Q: The target is a phosphoglycolate phosphatase from Pseudomonadota, with this sequence: MLQTPDRLDPEVVIFDFDGVIIDSVPTKNGGFAILYGIDDAETEERMRQTIWRNGGLSRFKMLAILEREMFGRDPGPAEIDDLARRYAEIVDPRVPDCALIAGAETVLDRLDGTPCHLVSGTPHEVLMGTVRAKGLERHFRSITGSPNVKAEVFARIVAAGGHDPARSLAIGDSLTELEAARKAGMAFVGVVSEGLPNPFPPDVTVVGDLHGLAQRL

The starting design is a 63-residue minibinder: MTVRFDPSPDPDELRAQARELLRERGLSSDSRQVNITLFRDNDDDPDSPTYSLRLEIWPDDER

Backbone model:
Amino acid sequence: MLQTPDRLDPEVVIFDFDGVIIDSVPTKNGGFAILYGIDDAETEERMRQTIWRNGGLSRFKMLAILEREMFGRDPGPAEIDDLARRYAEIVDPRVPDCALIAGAETVLDRLDGTPCHLVSGTPHEVLMGTVRAKGLERHFRSITGSPNVKAEVFARIVAAGGHDPARSLAIGDSLTELEAARKAGMAFVGVVSEGLPNPFPPDVTVVGDLHGLAQRL
Amino acid sequence: MTVRFDPSPDPDELRAQARELLRERGLSSDSRQVNITLFRDNDDDPDSPTYSLRLEIWPDDER
Repeated sequence: MLQTPDRLDPEVVIFDFDGVIIDSVPTKNGGFAILYGIDDAETEERMRQTIWRNGGLSRFKMLAILEREMFGRDPGPAEIDDLARRYAEIVDPRVPDCALIAGAETVLDRLDGTPCHLVSGTPHEVLMGTVRAKGLERHFRSITGSPNVKAEVFARIVAAGGHDPARSLAIGDSLTELEAARKAGMAFVGVVSEGLPNPFPPDVTVVGDLHGLAQRL
Repeated sequence: MTVRFDPSPDPDELRAQARELLRERGLSSDSRQVNITLFRDNDDDPDSPTYSLRLEIWPDDER
């Protein structure tokens, strides 16, 4: 595991997108409340906590969880596809308007010459639309959308590049990315934006934005 | 099912090919069964990258 506050010198960096590079988590989480027509504070808080416990999952898996845990339903694949389409109509036009997480361009510029990869729970073409709108495509050797099994994608990236897993770094904002990094033998830095709860155990290095990561590179 | 498309300087051409293959199978690129990875290779010429695309179609089971 890379030591902090010392300098980090990774062979490869794998980024999550939402909540790591783009400040889209409030928009995407709010989209679930809009989808379900939730406008009372108590139900919205229950939904927020359910989403938080399951952070980093694809919209398809999250919708299945919400259906089951919030509404006691067990929808089939076609129903999940319809929910996801409706969610996309609410959320996907709004995400390109979200700001980058502070320091995102700084970190990506400092990592010039280091292979960087993007692995997201967002469907690929939606992800690419935002990546291109923000002018970020050039920074990434590969861009993978949902569905995916993050631990398998991380391991595939590390192996294909011939990298040492212990010198490979994952950047994420949820336990899903932490678990994937640990299964792949990678180091991990968590992003915990101001105003959001810290989901990580105490032994995880966290930064408040990507300026904090840039200072360690 | 995994499909790899021939490398191209135009990533939009690769995505268009993937969309056509998916359309023939009754799927869209935002389906929960469809994983797409775009690779960008500029090792030979940083100003003229070559792209490749991997399309994976997962079984039709609620995942």

How does it sit on the target?

A: The structures, like every verdict on whether binding rises, falls or holds, are computed rather than measured. The binder's second strand pairs with the target's backbone from Arg141 to Gly145. Salt bridges surround this pairing: binder Asp12, Arg19, Arg32, Asp43 and Glu56 meet target Arg132, Glu125, Asp81, Arg141 and Arg156, respectively.

Q: On that second strand, Phe39 rests against target Ser142. Can F39Y be regarded as beneficial for engagement of the target?

A: Yes, it is predicted to be beneficial, and this variant becomes the working design. Tyr39 still lies against Ser142, while binder Arg54 and Glu56 lose contacts with target Arg156. A hydroxyl may suit these polar surroundings, but the contacts don't explain the gain.

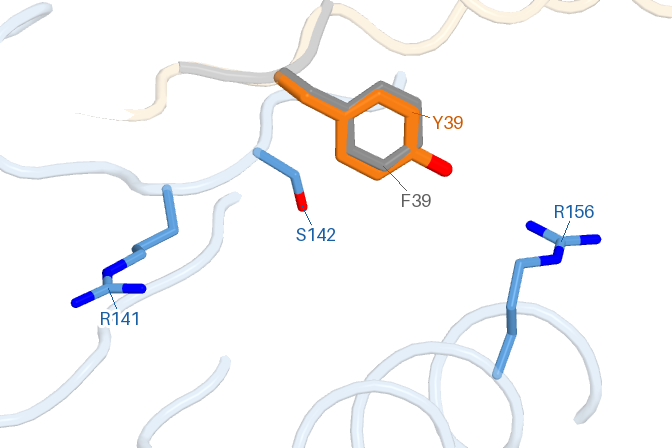
F39Y near target Arg141, Ser142 and Arg156, with the old side chain gray, the new one orange and target residues blue. Dashes in these pictures mark polar contacts in a single prediction; the discussion ignores those that don't recur across predictions.

Q: In the binder's closing loop, Trp58 covers target Pro147 and Asn148, while Arg63 has no steady partner. How does W58F/R63L rate for affinity: positive, negative or null?

A: Positive, by prediction, and both mutations are kept. Phe58 retains Pro147 alone, and Leu63 grazes target Lys61 and Ile80. A smaller ring seems sufficient for the proline, and leucine removes a positive charge near a lysine, but neither mutation can be credited separately.

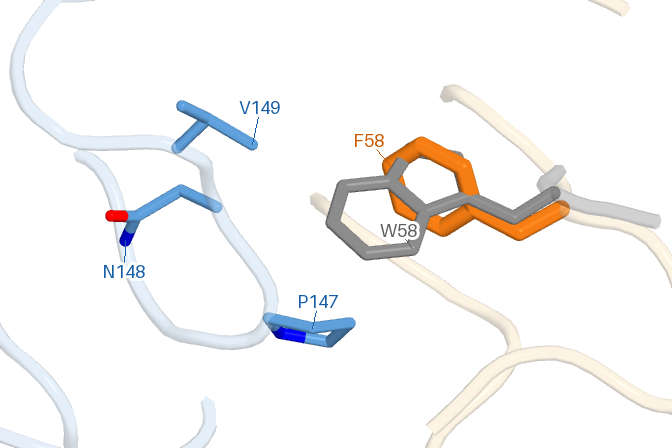
W58F beside target Pro147, Asn148 and Val149.

Q: Binder Ser29, in a loop, touches target Glu125, and Thr37, on the pairing strand, hydrogen-bonds to target Thr144 and nestles against it. Is S29K/T37Q an improvement or a regression over the working design?

A: A large predicted regression, so it is dropped. The binder can no longer be placed reliably. Glutamine may be too long to reproduce threonine's close hydrogen bond, though the lysine could also be responsible.

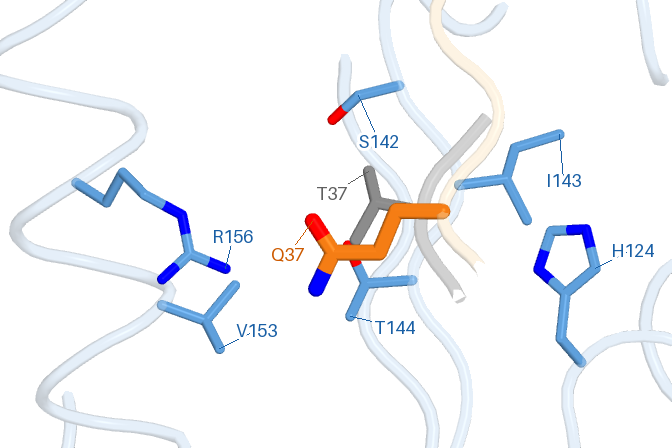
T37Q, with the variant laid onto the earlier design's pose, near target Ser142, Ile143 and Thr144.

Q: Binder Leu38 leans on target Met128 and pairs its backbone with target Ile143. Would you expect L38T to loosen the hold?

A: No, the modelled hold is about unchanged, and Leu38 stays. Thr38 keeps the backbone pairing and trades Met128 for packing and a hydrogen bond with target His124, which loses its bond to the backbone of binder Ile36. The gains and losses plausibly cancel.

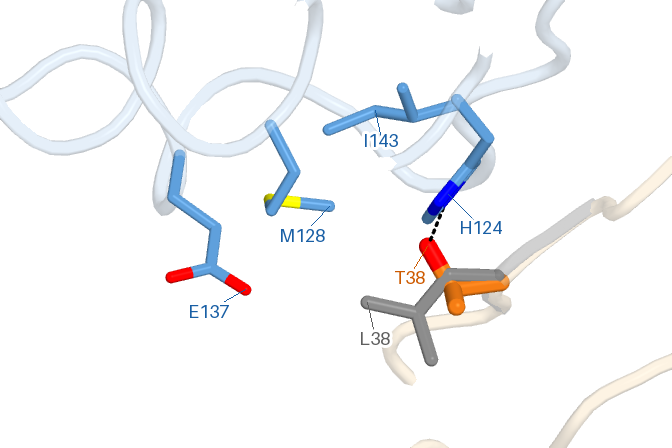
L38T among target His124, Met128, Glu137 and Ile143.

Q: Binder Thr37 bonds to target Thr144, and Leu63 only brushes target Lys61 and Ile80. Can T37I/L63F be regarded as beneficial?

A: No, it is computed to be detrimental, and neither mutation is kept. Ile37 touches Thr144 but has no hydroxyl to bond with it, and binder Ile36 loses its backbone bond to target Gly145. Phe63 settles against target Ala64, Gly76, Pro77 and Ile80, and binder Asn35 and Glu56 also gain contacts. The damage along the strand may outweigh those additions.

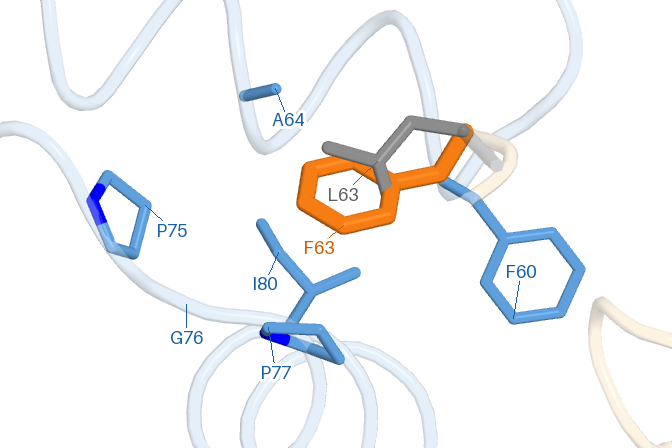
L63F near target Phe60, Ala64, Gly76, Pro77 and Ile80.

Q: Binder Asp30, in a loop, lightly touches target Phe60 and Pro123. Is D30L positive, negative or null for affinity?

A: Null, most likely, on the predictions, so Asp30 remains. Leucine also reaches target Glu125 and Val126, but every contact is glancing. It probably buries too little surface to matter.

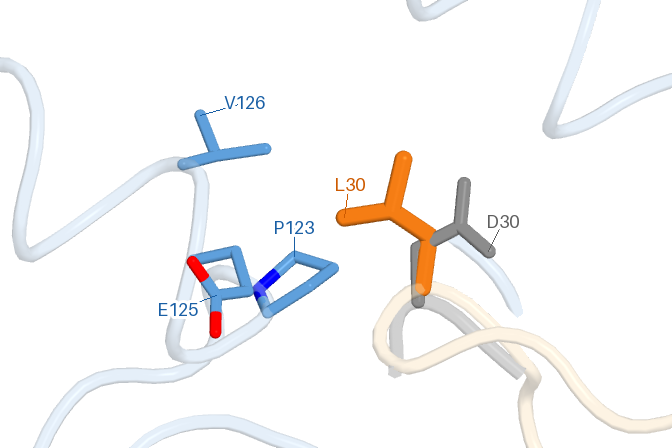
D30L beside target Pro123, Glu125 and Val126.

Q: In the same loop, Arg32 lies across target Phe60, Pro77 and Asp81, forming a salt bridge with the aspartate. Is R32Y an improvement or a regression?

A: A large regression in predicted binding, and Arg32 stays. Tyrosine touches the same residues but cannot form the salt bridge. That suggests the charge matters here, and a new contact between binder Asn35 and target Pro147 does not make up for it.

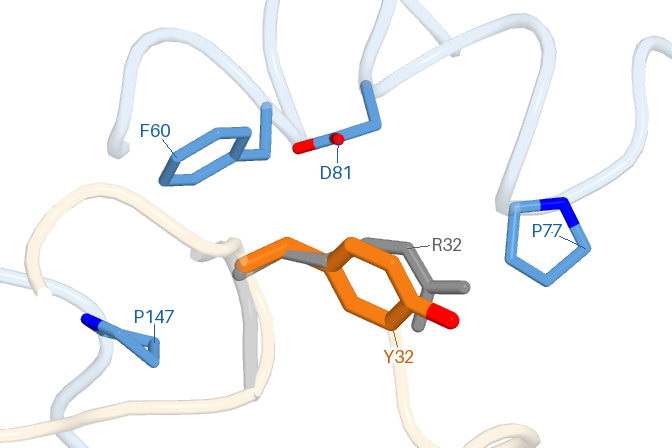
R32Y with target Phe60, Pro77, Asp81 and Pro147.

Q: Asp12, on the binder's first helix, pairs with target Arg132. Would you expect D12F to loosen the hold?

A: Yes, it is predicted to loosen greatly, and the variant is set aside. No dependable arrangement of the complex emerges, so there are no new contacts to read. Replacing the arginine's charged partner with a bulky nonpolar ring probably removes an anchor.

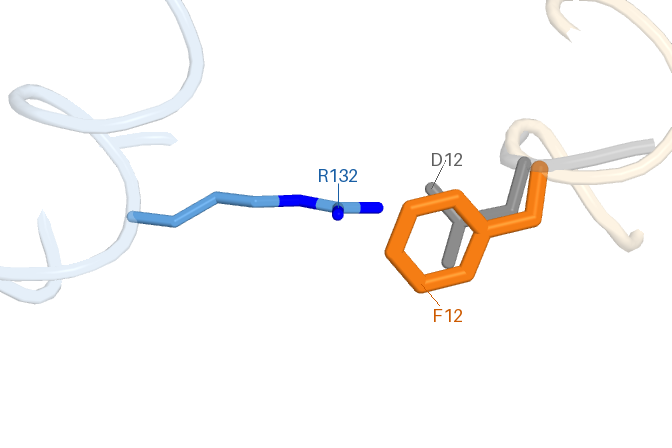
D12F near target Arg132, with the variant superimposed on the earlier design's pose.

Q: Binder Leu63 still just skims target Lys61 and Ile80. Can L63F alone be regarded as beneficial?

A: No, it is inconsequential in the predictions, and Leu63 is retained. The ring again meets target Ala64, Gly76, Pro77 and Ile80, but extra packing at a possibly mobile chain end seems to earn little. This points to T37I as the likely liability in T37I/L63F.

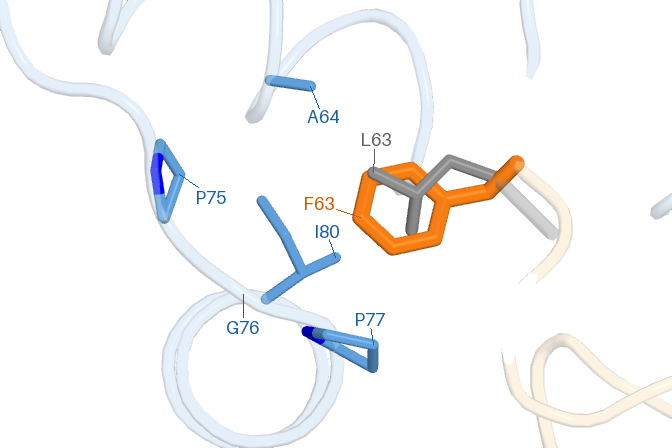
L63F beside target Ala64, Pro75, Gly76, Pro77 and Ile80.

Q: Binder Asp12 and Arg32 form salt bridges with target Arg132 and Asp81. How would you rate D12M/R32M for affinity?

A: Strongly negative, as computed, so both charges stay. The variant finds no convincing position on the target. Methionine offers flexible packing but can make neither bridge, which fits the earlier losses at both positions, though each mutation's share is unknown.

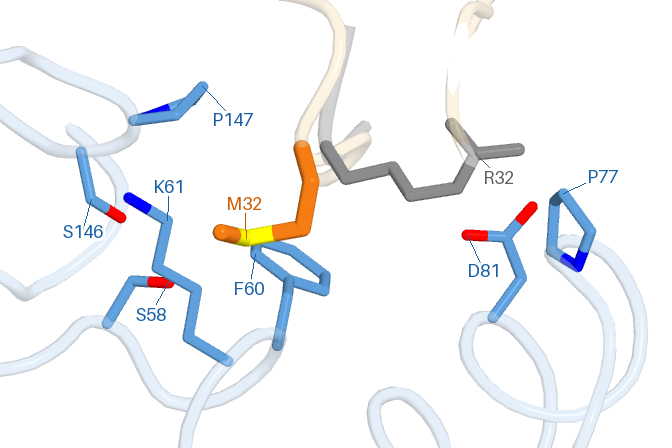
R32M, with the variant overlaid on the earlier design's pose, near target Phe60, Pro77 and Asp81.

Q: Binder Arg40, on the pairing strand, rests on target Arg138, hydrogen-bonds to its backbone, and uses its own backbone to bond with target Arg141. Is R40K an improvement or a regression?

A: A predicted regression, and it is not adopted. Lysine keeps the bonds to both target backbones, but its packing shifts from Arg138 to Arg141, and binder Leu38 loses target Met128. Positive charge alone appears insufficient, and arginine's longer reach and flat tip may seat the strand better.

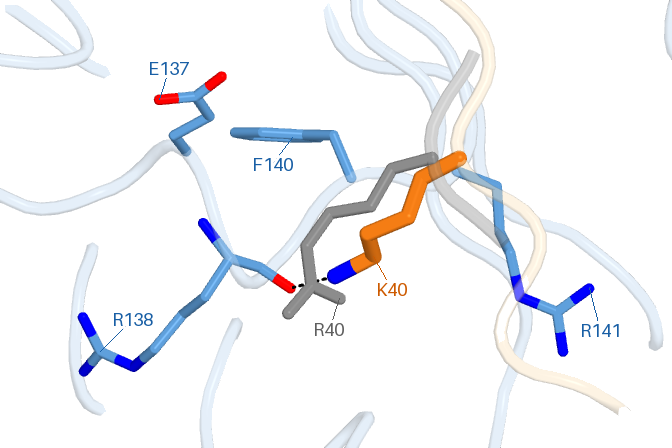
R40K beside target Glu137, Arg138, Phe140 and Arg141.

Q: Back at binder Thr37, with its hydrogen bond to target Thr144, would you expect T37Y to loosen the hold?

A: Yes, the modelled hold loosens sharply, and Thr37 stays. The binder adopts a different pose, with Tyr37 against target Leu175 and Glu179. The ring probably cannot fit the original site. Together with the glutamine and isoleucine variants, this suggests a need for both small size and a hydroxyl.

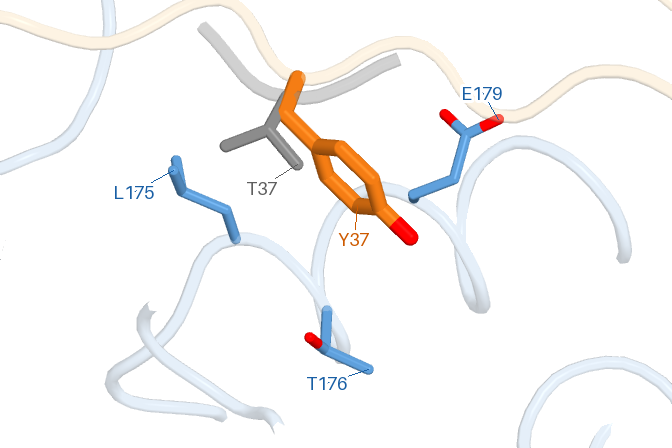
T37Y, with the old binder laid onto the new pose, near target Leu175, Thr176 and Glu179.

Q: Binder Asp12 bridges to target Arg132, and Phe58 sits on target Pro147. Can D12T/F58Y be regarded as beneficial?

A: No, it is predicted to be detrimental, and the working design stands. Tyr58 keeps the proline contact, whereas Thr12 has no lasting contact with the target. The missing salt bridge is the likelier cause, even with a new one between binder Arg15 and target Glu125, but the tyrosine cannot be cleared.

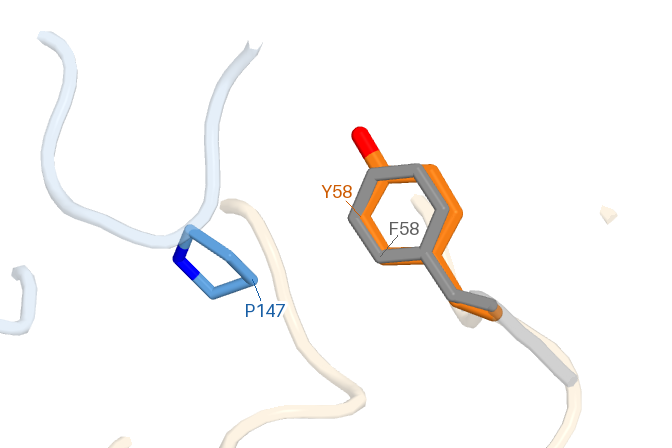
F58Y against target Pro147.

Q: Arg15, on the binder's first helix, sits near the like charge of target Arg132, while Arg40 engages target Arg138 and Arg141. Is R15E/R40E positive, negative or null for affinity?

A: Negative, according to the predictions, and neither mutation carries forward. Glu15 hydrogen-bonds to target His124 and bridges to Arg132, but binder Asp12 loses its own bridge there, so one pairing may simply replace another. Glu40 keeps only the backbone bond to Arg141. Binder Leu38 leaves target Met128, and binder Ser29 swaps packing for a hydrogen bond at target Glu125. The losses around position 40 could account for the decline.

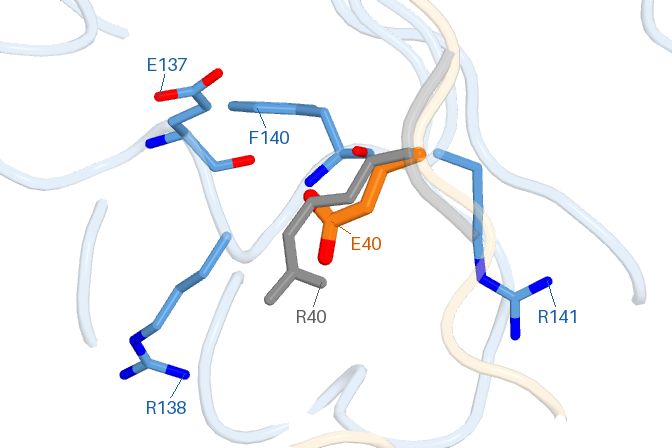
R40E near target Glu137, Arg138, Phe140 and Arg141.

Q: Binder Asn35, on the pairing strand, hydrogen-bonds to the backbone of target Gly145 and Pro147. Is N35M an improvement or a regression?

A: An improvement in predicted binding, and it joins the working design. Methionine gives up those bonds and lies along target Thr144, Pro147 and Asn148. Binder Arg15 and Glu56 also gain salt bridges to target Glu125 and Arg156. Covering this surface with a flexible nonpolar chain may be worth more than hydrogen bonds that compete with water.

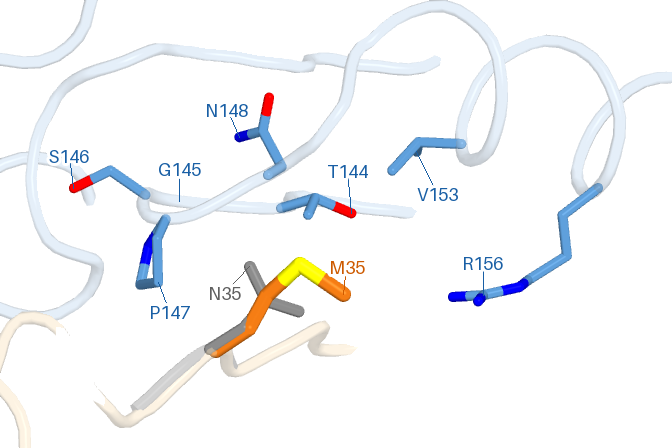
N35M alongside target Thr144, Gly145, Pro147 and Asn148.

Q: Binder Arg40 still holds target Arg138 and pairs with the backbone of target Arg141. Would you expect R40E alone to loosen the hold?

A: Yes, it is expected to loosen severely, so Arg40 stays. The variant has no trustworthy placement. Glutamate cannot donate arginine's hydrogen bond to the Arg138 backbone, and nearby target Glu137 may repel it. The decline is milder with R15E/R40E, but that variant also differs at position 35, so compensation by Glu15 is uncertain.

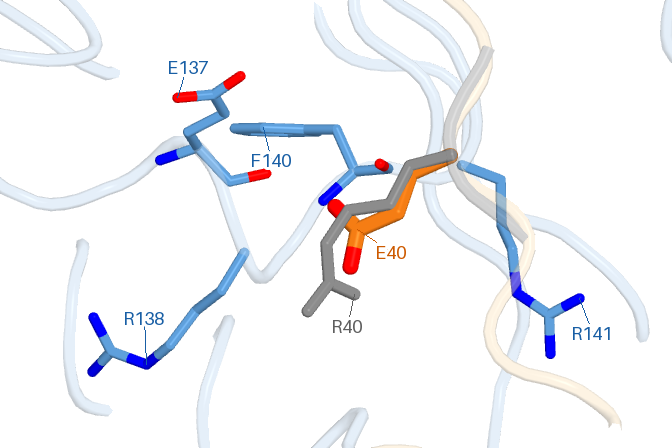
R40E, with the variant placed on the earlier design's pose, beside target Glu137, Arg138 and Arg141.

Q: Which design comes out best overall?

A: The one carrying N35M/F39Y/W58F/R63L, which is predicted to bind far better than the start and has a confidently modelled interface. Its sequence is: MTVRFDPSPDPDELRAQARELLRERGLSSDSRQVMITLYRDNDDDPDSPTYSLRLEIFPDDEL

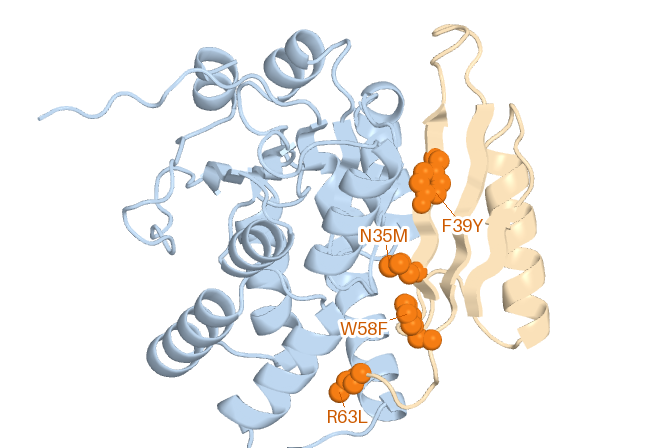
The whole final complex, with the target pale blue, the binder pale orange and side chains that differ from the start as orange spheres.

Q: What does this target want from a binder?

A: The predictions favor a strand that pairs through binder Ile36, Leu38 and Arg40 with target Gly145, Ile143 and Arg141. Along that strand they prefer flexible, nonpolar methionine at 35, small, hydrogen-bonding threonine at 37, tyrosine at 39 and arginine at 40. Around it they favor complementary charges, especially binder Asp12 facing target Arg132 and binder Arg32 facing target Asp81. Binder Phe58, over target Pro147, is favored together with Leu63.

Binder positions 30, 38 and 63 each tolerate an alternative without a predicted gain. The changes to avoid are removing the charge at 12 or 32, putting a larger side chain at 37, and replacing Arg40 with lysine or, above all, glutamate.